# Editing a nanobody against the acetolactate synthase small subunit

The target, acetolactate synthase small subunit: MKHTLSILLQNESGALMRVAGLFAARHCNIDSLTVAATRDPAVSQLTLVMHGADDTVEQIIKQTRKLVDVIEVSHPATVAP

The starting nanobody binder: EVQLLESGGGEVQPGGSLRLSCAASGFTVSTDDMSWYRQAPGKQREWVSTIEPNGDTEYAESVKGRFTISRDNAKNTLYLQMSSLRAEDTAVYYCAAFVYIRSRGAYRRYWGQGTLVTVKP

This is the structural model for those sequences.
């Protein structure tokens, strides 16, 4: 299934690599990754498009939330059932 | 508005115990991930423990078997029971939540002000 994740991330050295490392550890294929500036120069917007099973994506979201650099995470499947 | 208020910090001898509390308002503690973090002097803030809505818990390796995260849904309060405390556990402890914000369609992280725990050598 195709999933789109939107992540607000502190613009800290190594923060992007820490997020990407979660995907590499789970052997997920990222179809695209876009990093864009926000109005706050200390915050970056990440948009990831990926293919994976719902359970795999949920685990990646849970691990992403543990990273101190992560401010917000949104995903259509994160709406409570 | 979401608010988190920690309490229960203080001084304790090595091997001692403390229970930290985090009173939440503006959301229900049982509907979102709730976590404890800590920041020792001169160090970066680090994750300690998380409790999920379904009751599943996770702990950092450094605290497993010594700390217990729990919640009281009637009081809308998160707890951290700390036992067998060591000097390296000295830190400011922070309550944190990832709360779903409908107007943003996203989970947003909120922090408390922190409560200091000092384990005297």
């Amino acid at each position: 299934m195709k999933h789109t994740l939107s992540i607000l991330l502190q613009n800290e050295s190594g923060a992007l690599m820490r997020v990407a490392g979660l995907f590499a550890a789970r052997h997920c294929n990222i179809d695209s990754l876009t990093v864009a500036a926000t109005r706050d120069p200390a915050v970056s917007q990440l948009t990831l498009v990926m293919h994976g099973a719902d359970d795999t994506v949920e685990q990646i979201i849970k691990q992403t939330r543990k990273l101190v650099d992560v401010i917000e995470v949104s995903h259509p499947a994160t709406v409570a059932p | 508005e979401v608010q988190l208020l920690e309490s229960g910090g203080g001084e304790v001898q090595p091997g001692g115990s403390l229970r930290l509390s985090c009173a939440a308002s503006g959301f229900t503690v049982s509907t979102d991930d709730m976590s404890w973090y800590r920041q020792a002097p001169g160090k970066q803030r680090e994750w300690v423990s998380t409790i999920e809505p379904n009751g599943d818990t996770e702990y950092a390796e450094s605290v497993k078997g010594r700390f217990t995260i729990s919640r009281d849904n009637a009081k809308n309060t998160l707890y951290l029971q700390m036992s067998s405390l060591r000097a390296e556990d000295t830190a400011v402890y922070y309550c944190a939540a990832f709360v779903y914000i409908r107007s943003r369609g996203a989970y947003r992280r909120y922090w408390g002000q922190g409560t200091l725990v000092t384990v005297k050598p």

The target site comprised a positively charged helix (Lys62, Arg65, Lys66), a hydrophobic loop (Leu67, Val68, Val70) and a strand running from Ile71 to Ser74, followed by His75. Numbering is sequential along each chain, rather than by an antibody scheme. All structures and binding outcomes here were computed, not measured.

## Mutant 1

Histidine in place of Arg108 and phenylalanine in place of Arg109 changed the binder's CDR3 loop. Arg108 had formed a salt bridge with target Glu72, while Arg109 had hydrogen-bonded to the target backbone at Arg65, Leu67, Val70 and Ile71.

The modelled interaction got weaker. No reliable pose emerged, and neither edit could be blamed alone.

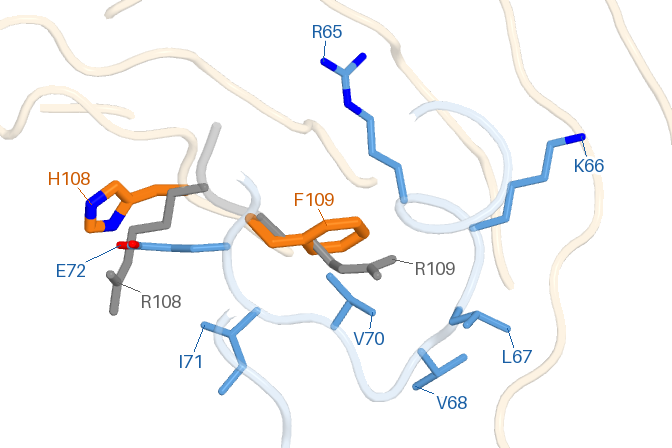
Histidine in place of Arg108 and phenylalanine in place of Arg109, overlaid on the earlier pose, with old side chains gray, new ones orange and target residues, including Arg65 and Glu72, blue. Here and below, any dashes link polar atoms that lie close in one sampled model; only those that persist from model to model count as bonds in the text.

## Mutant 2

Leucine in place of Ala106 accompanied glutamine in place of Arg109. The alanine had rested against target Ser74, and the arginine had held the target backbone.

Together they were expected to reduce affinity. The binder's placement was too uncertain to show why.

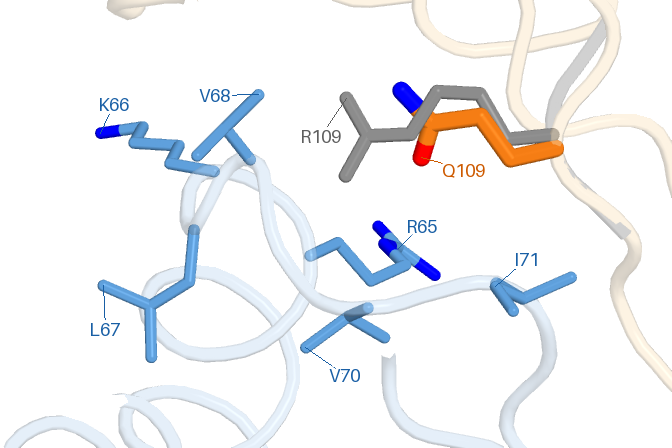
Glutamine in place of Arg109, near target Arg65, Leu67 and Val70.

## Mutant 3

Serine in place of Tyr107 removed a ring that had touched target Arg65 and Thr78. The tyrosine's backbone had paired with that of target Val73.

This edit was expected to enhance affinity and was carried forward. Serine kept the backbone bond, while binder Tyr37 gained contacts with target Arg65 and Lys66, and binder Tyr100 met target His75. A smaller side chain may have let its neighbours settle closer.

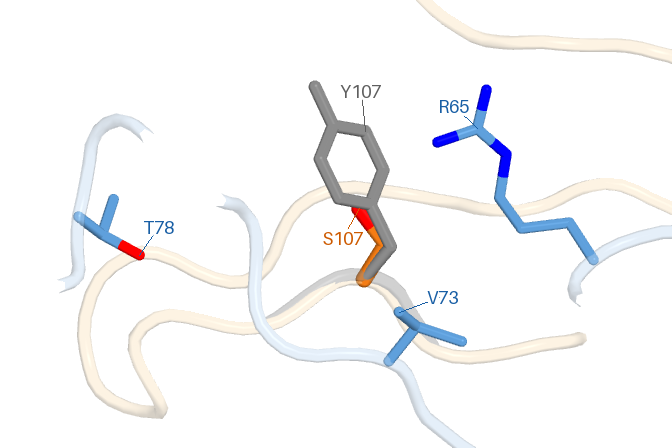
Serine in place of Tyr107, with target Arg65, Val73 and Thr78.

## Mutant 4

Valine in place of Arg109 put a short hydrophobic group where arginine had bonded to the backbone of target Arg65, Leu67 and Val70.

Predicted affinity fell below that of the best design so far. Valine touched target Ile71 and retained the backbone pairing there, but its side chain cannot donate hydrogen bonds, which probably explained the loss.

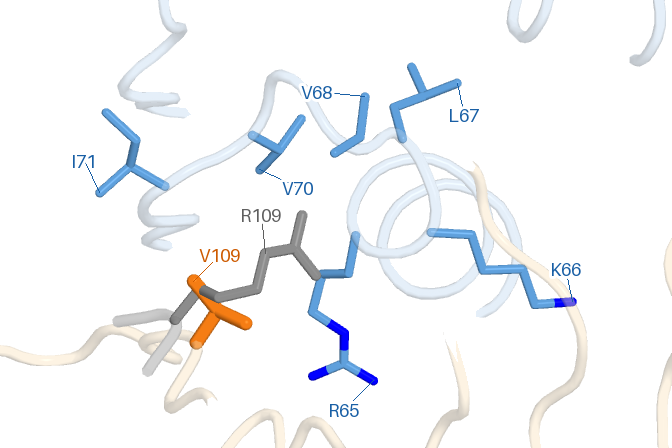
Valine in place of Arg109, near target Arg65, Val70 and Ile71.

## Mutant 5

Arginine in place of Gly105 added a long side chain where the binder had only grazed target Ser74 and His75.

The modelled interaction was essentially unchanged, and the edit was not kept. Arginine merely brushed target Ser74, apparently adding little.

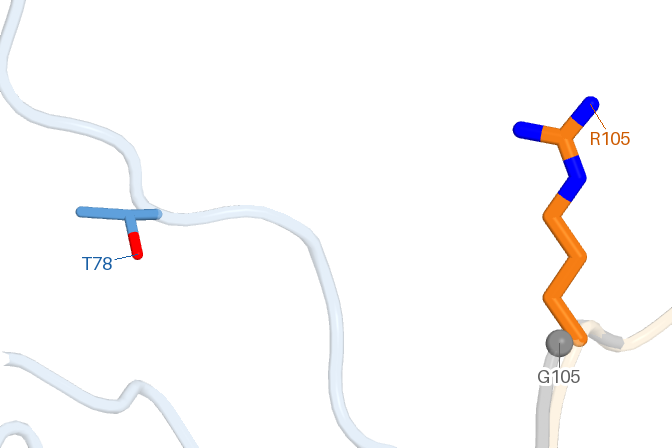
Arginine in place of Gly105, with target Thr78.

## Mutant 6

Glutamine in place of Asp33 neutralized a CDR1 residue that had formed a salt bridge with target Arg65.

Expected affinity held about level, so aspartate stayed. Glutamine lay against Arg65, perhaps compensating in part, although the bridge from binder Glu52 to target Lys62 also disappeared.

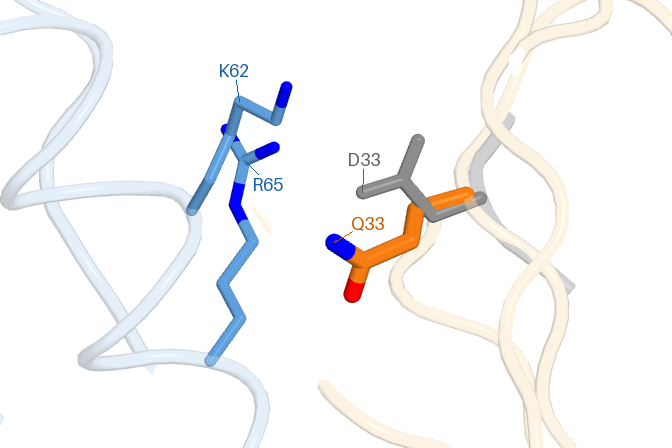
Glutamine in place of Asp33, with target Lys62 and Arg65.

## Mutant 7

Leucine in place of Arg109 again replaced the side chain that had bonded to the target backbone.

The result was a weaker modelled interaction. Like valine, leucine kept the backbone pairing and touched target Ile71, suggesting that hydrophobic contact could not replace arginine's hydrogen bonds.

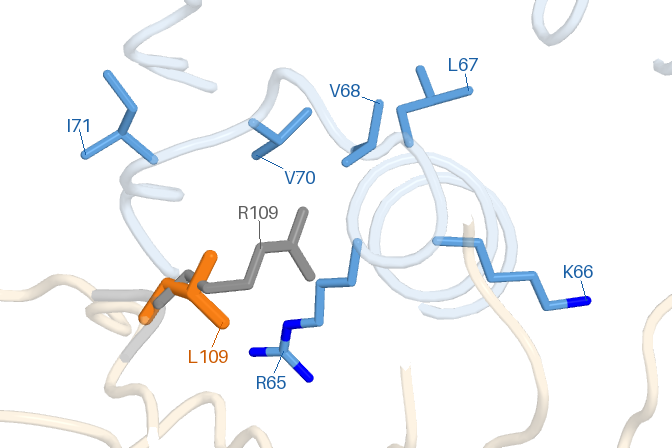
Leucine in place of Arg109, near target Arg65, Val70 and Ile71.

## Mutant 8

Valine in place of Phe98 removed a CDR3 ring that had lain across target Arg65, Ile71, Glu72 and Val73.

This was expected to reduce affinity sharply. No dependable pose was found, but valine may have been too short to span the target's helix and strand.

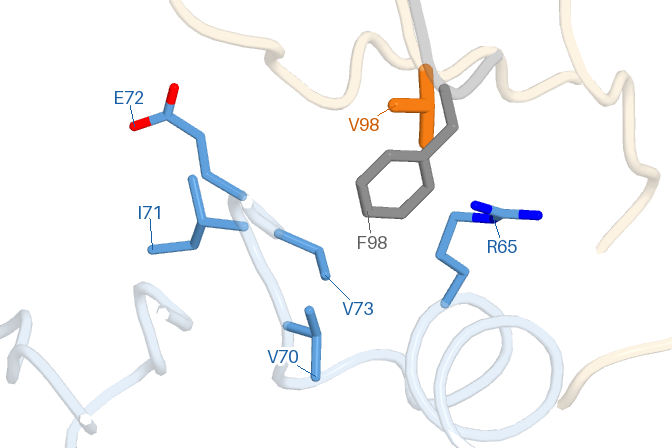
Valine in place of Phe98, overlaid on the earlier pose beside target Arg65 and Val70 through Val73.

## Mutant 9

Glutamine in place of Glu52 came with methionine in place of Arg109. The CDR2 glutamate had paired with target Lys62, and the arginine with the target backbone.

The modelled interaction became far weaker, with no trustworthy pose. Losing arginine's bonds plausibly contributed, though the edits' effects could not be separated.

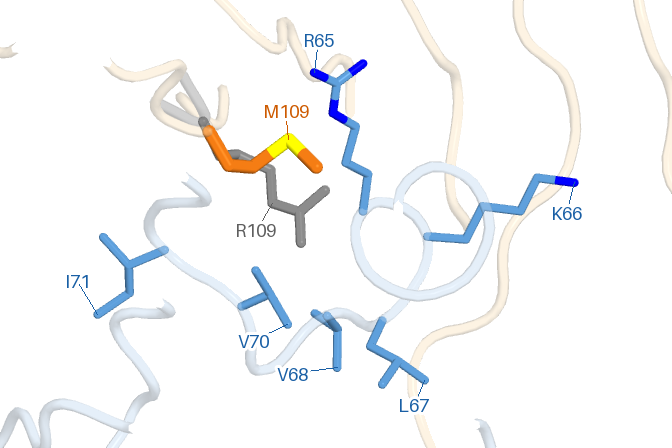
Methionine in place of Arg109, near target Arg65, Leu67 and Val70.

## Mutant 10

This mutant combined tryptophan in place of Glu52, the partner of target Lys62, with glutamine in place of Phe98, which had covered target Arg65 and the strand.

Predicted affinity dropped. Tryptophan leaned on target Lys62 and Lys66, while glutamine touched target Arg65 and bonded to its backbone. Glutamine did not reach the strand, a possible cause of the decline.

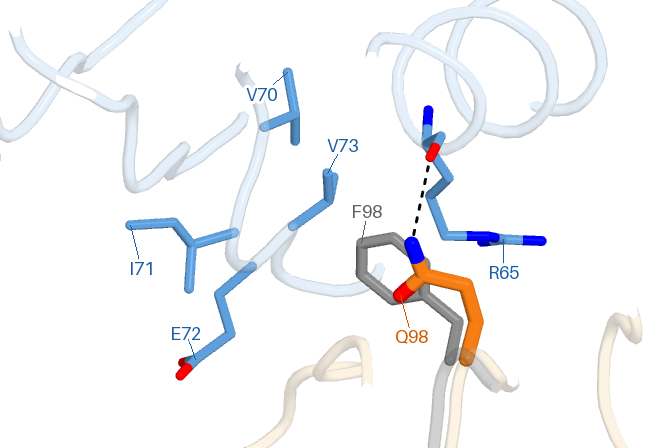
Glutamine in place of Phe98, with target Arg65 and Val70 through Val73.

## Mutant 11

Histidine in place of Glu58 altered the CDR2 residue that had formed a salt bridge with target Lys66.

The edit was expected to reduce affinity. Histidine found no lasting partner, and binder Tyr37 lost contacts with target Arg65 and Lys66. The negative charge probably helped secure this helix.

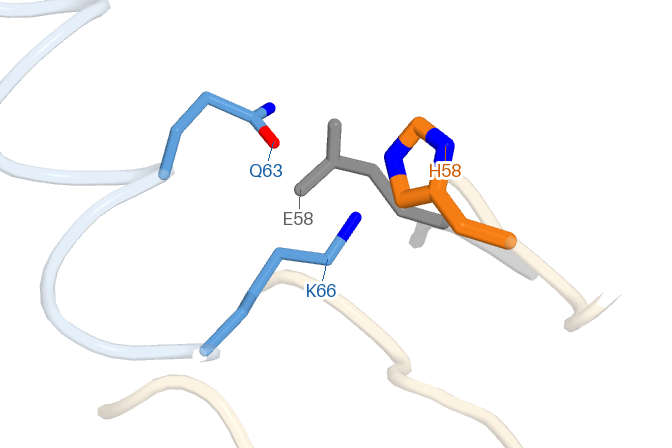
Histidine in place of Glu58, with target Gln63 and Lys66.

## Mutant 12

Tryptophan in place of Glu52 was paired with arginine in place of Gly105. The glutamate had bridged to target Lys62, while the glycine had skimmed target Ser74 and His75.

The modelled interaction got stronger, and both edits joined the best design so far. Tryptophan lay against target Lys62 and Lys66, whose long carbon chains can suit an aromatic ring. Arginine made only glancing contacts. Its neutral showing in mutant 5 pointed toward tryptophan or the combination, but tryptophan was never tested alone.

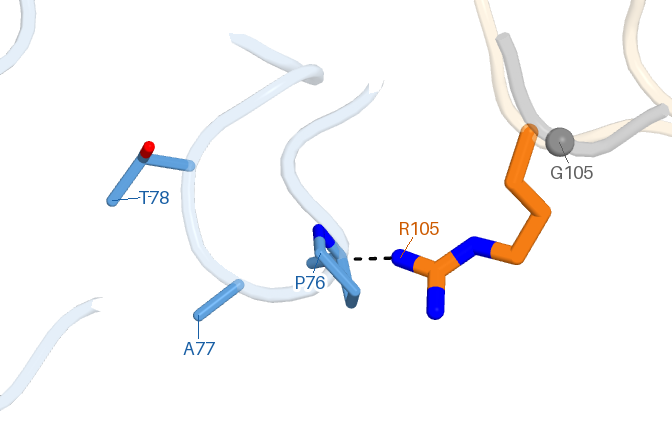
Arginine in place of Gly105, with target Pro76, Ala77 and Thr78.

## Mutant 13

Tyrosine in place of Ser107 restored the original residue where the binder's backbone paired with target Val73.

The reversal was expected to reduce affinity. That pairing survived, but binder Phe98 and Arg109 lost packing against the target strand, again suggesting that bulk here disturbed neighbouring contacts.

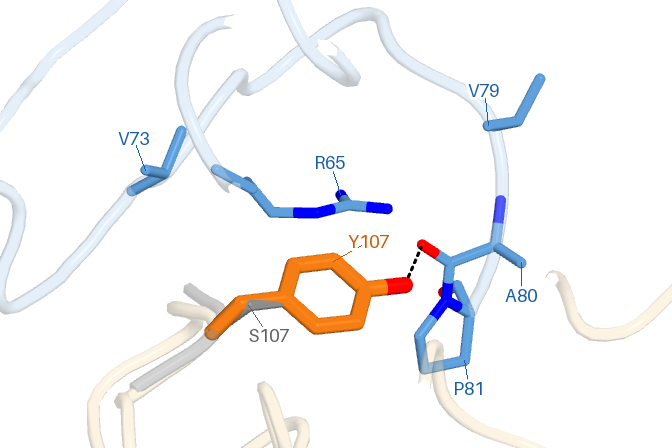
Tyrosine in place of Ser107, with target Arg65, Val73 and Val79 through Pro81.

## Mutant 14

Phenylalanine in place of Ala106 enlarged a side chain that had touched target Glu72 and Ser74.

Predicted affinity rose, and the edit was kept. The ring settled on target Val73 and Ser74. New salt bridges linked binder Asp32 to target Arg65 and binder Arg102 to target Glu72, and binder Ser107 bonded to Arg65. Although binder Trp52 and Phe98 lost some packing, the wider rearrangement may have helped as much as the ring.

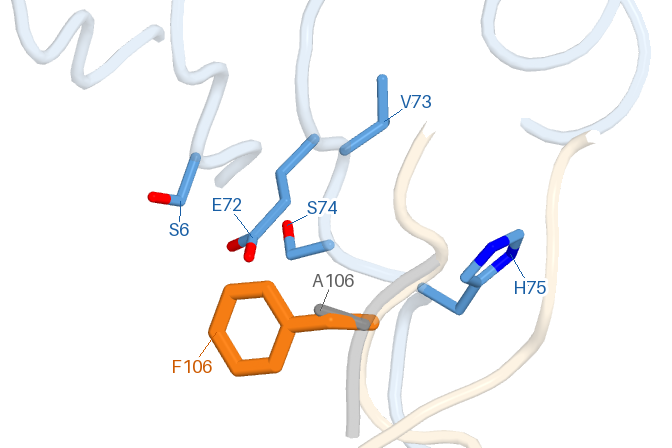
Phenylalanine in place of Ala106, with target Ser6 and Glu72 through His75.

## Mutant 15

Tyrosine in place of Phe98 came with proline in place of Arg102. The old ring had touched target Arg65, and the arginine had bridged to target Glu72.

The modelled interaction weakened greatly. Tyrosine kept the Arg65 contact and bonded to the backbone of target Val70, but proline made no stable contact, and binder Asp32 lost its bridge. Lost charge pairing or a stiffened loop could have been responsible, though neither edit was isolated.

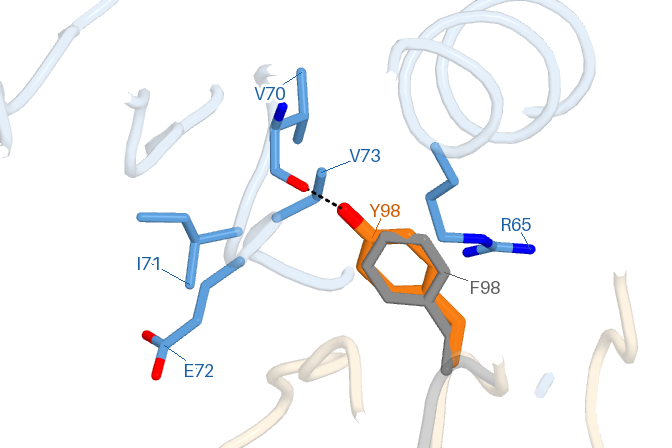
Tyrosine in place of Phe98, with target Arg65 and Val70 through Val73.

## Mutant 16

Tryptophan in place of Phe98 widened the ring resting on target Arg65.

Expected affinity barely moved, and phenylalanine stayed. Tryptophan additionally reached target Val70 through Val73, but binder Ser107 lost its bond to Arg65, possibly offsetting the gain.

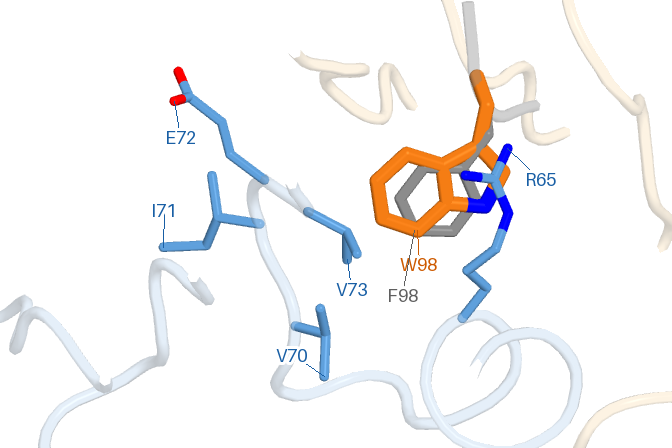
Tryptophan in place of Phe98, with target Arg65 and Val70 through Val73.

## Mutant 17

Threonine in place of Asp32 removed a CDR1 charge that had paired with target Arg65.

A large loss of affinity was predicted. Threonine made no persistent contact, binder Arg102 lost its bridge, and binder Ser107 lost contacts with target Arg65 and His75. The aspartate seemed to support a wider polar network.

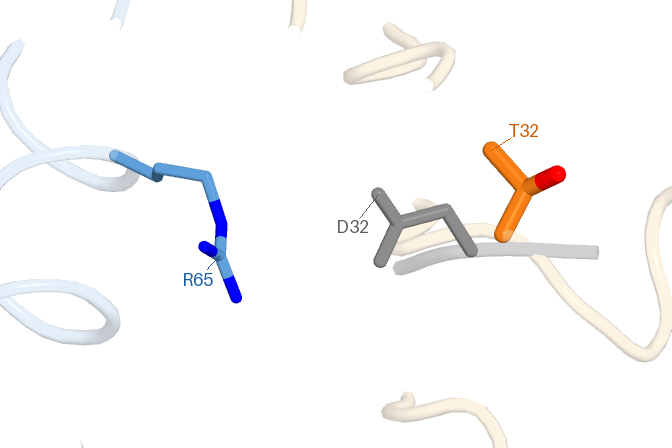
Threonine in place of Asp32, with target Arg65.

## Mutant 18

Tyrosine in place of Arg102 and methionine in place of Arg109 replaced the partners of target Glu72 and the target loop's backbone, respectively.

The modelled interaction got much weaker. The binder adopted a different pose, with methionine against target Ala25 and Arg26 and tyrosine lacking a steady partner. Removing both arginines probably unmoored CDR3.

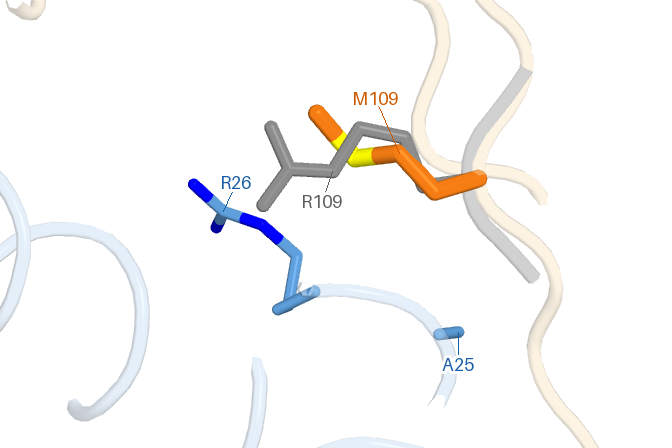
Methionine in place of Arg109, near target Ala25 and Arg26, with the old binder overlaid on the new pose.

## What this target wants from a binder

The best design overall was mutant 14: EVQLLESGGGEVQPGGSLRLSCAASGFTVSTDDMSWYRQAPGKQREWVSTIWPNGDTEYAESVKGRFTISRDNAKNTLYLQMSSLRAEDTAVYYCAAFVYIRSRRFSRRYWGQGTLVTVKP

It carried tryptophan in place of Glu52, arginine in place of Gly105, phenylalanine in place of Ala106 and serine in place of Tyr107. Its modelled interaction was far stronger than the starting design's, with moderate confidence in the interface.

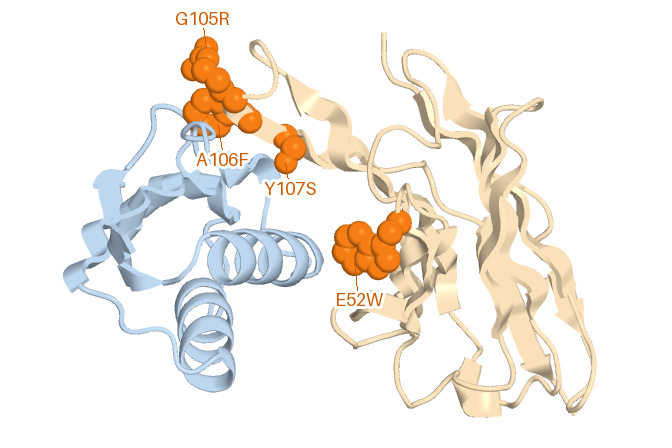
The final complex, with the target pale blue, the binder pale orange and the edited side chains as orange spheres.

The predictions favored a binder with arginine at 109 to hydrogen-bond to the target backbone, acidic residues at 32 and 58 to meet target Arg65 and Lys66, and phenylalanine or tryptophan at 98. Along the target strand, they preferred phenylalanine at binder position 106 beside a small serine at 107. Support for binder Trp52, Arg105 and Arg102 was less direct, resting on paired edits.

They argued against aliphatic replacements for binder Arg109, shrinking Phe98, restoring Tyr107, or removing the charge of Asp32 or Glu58. Not every salt bridge was needed, however: binder position 33 tolerated glutamine, and the best design did without Glu52.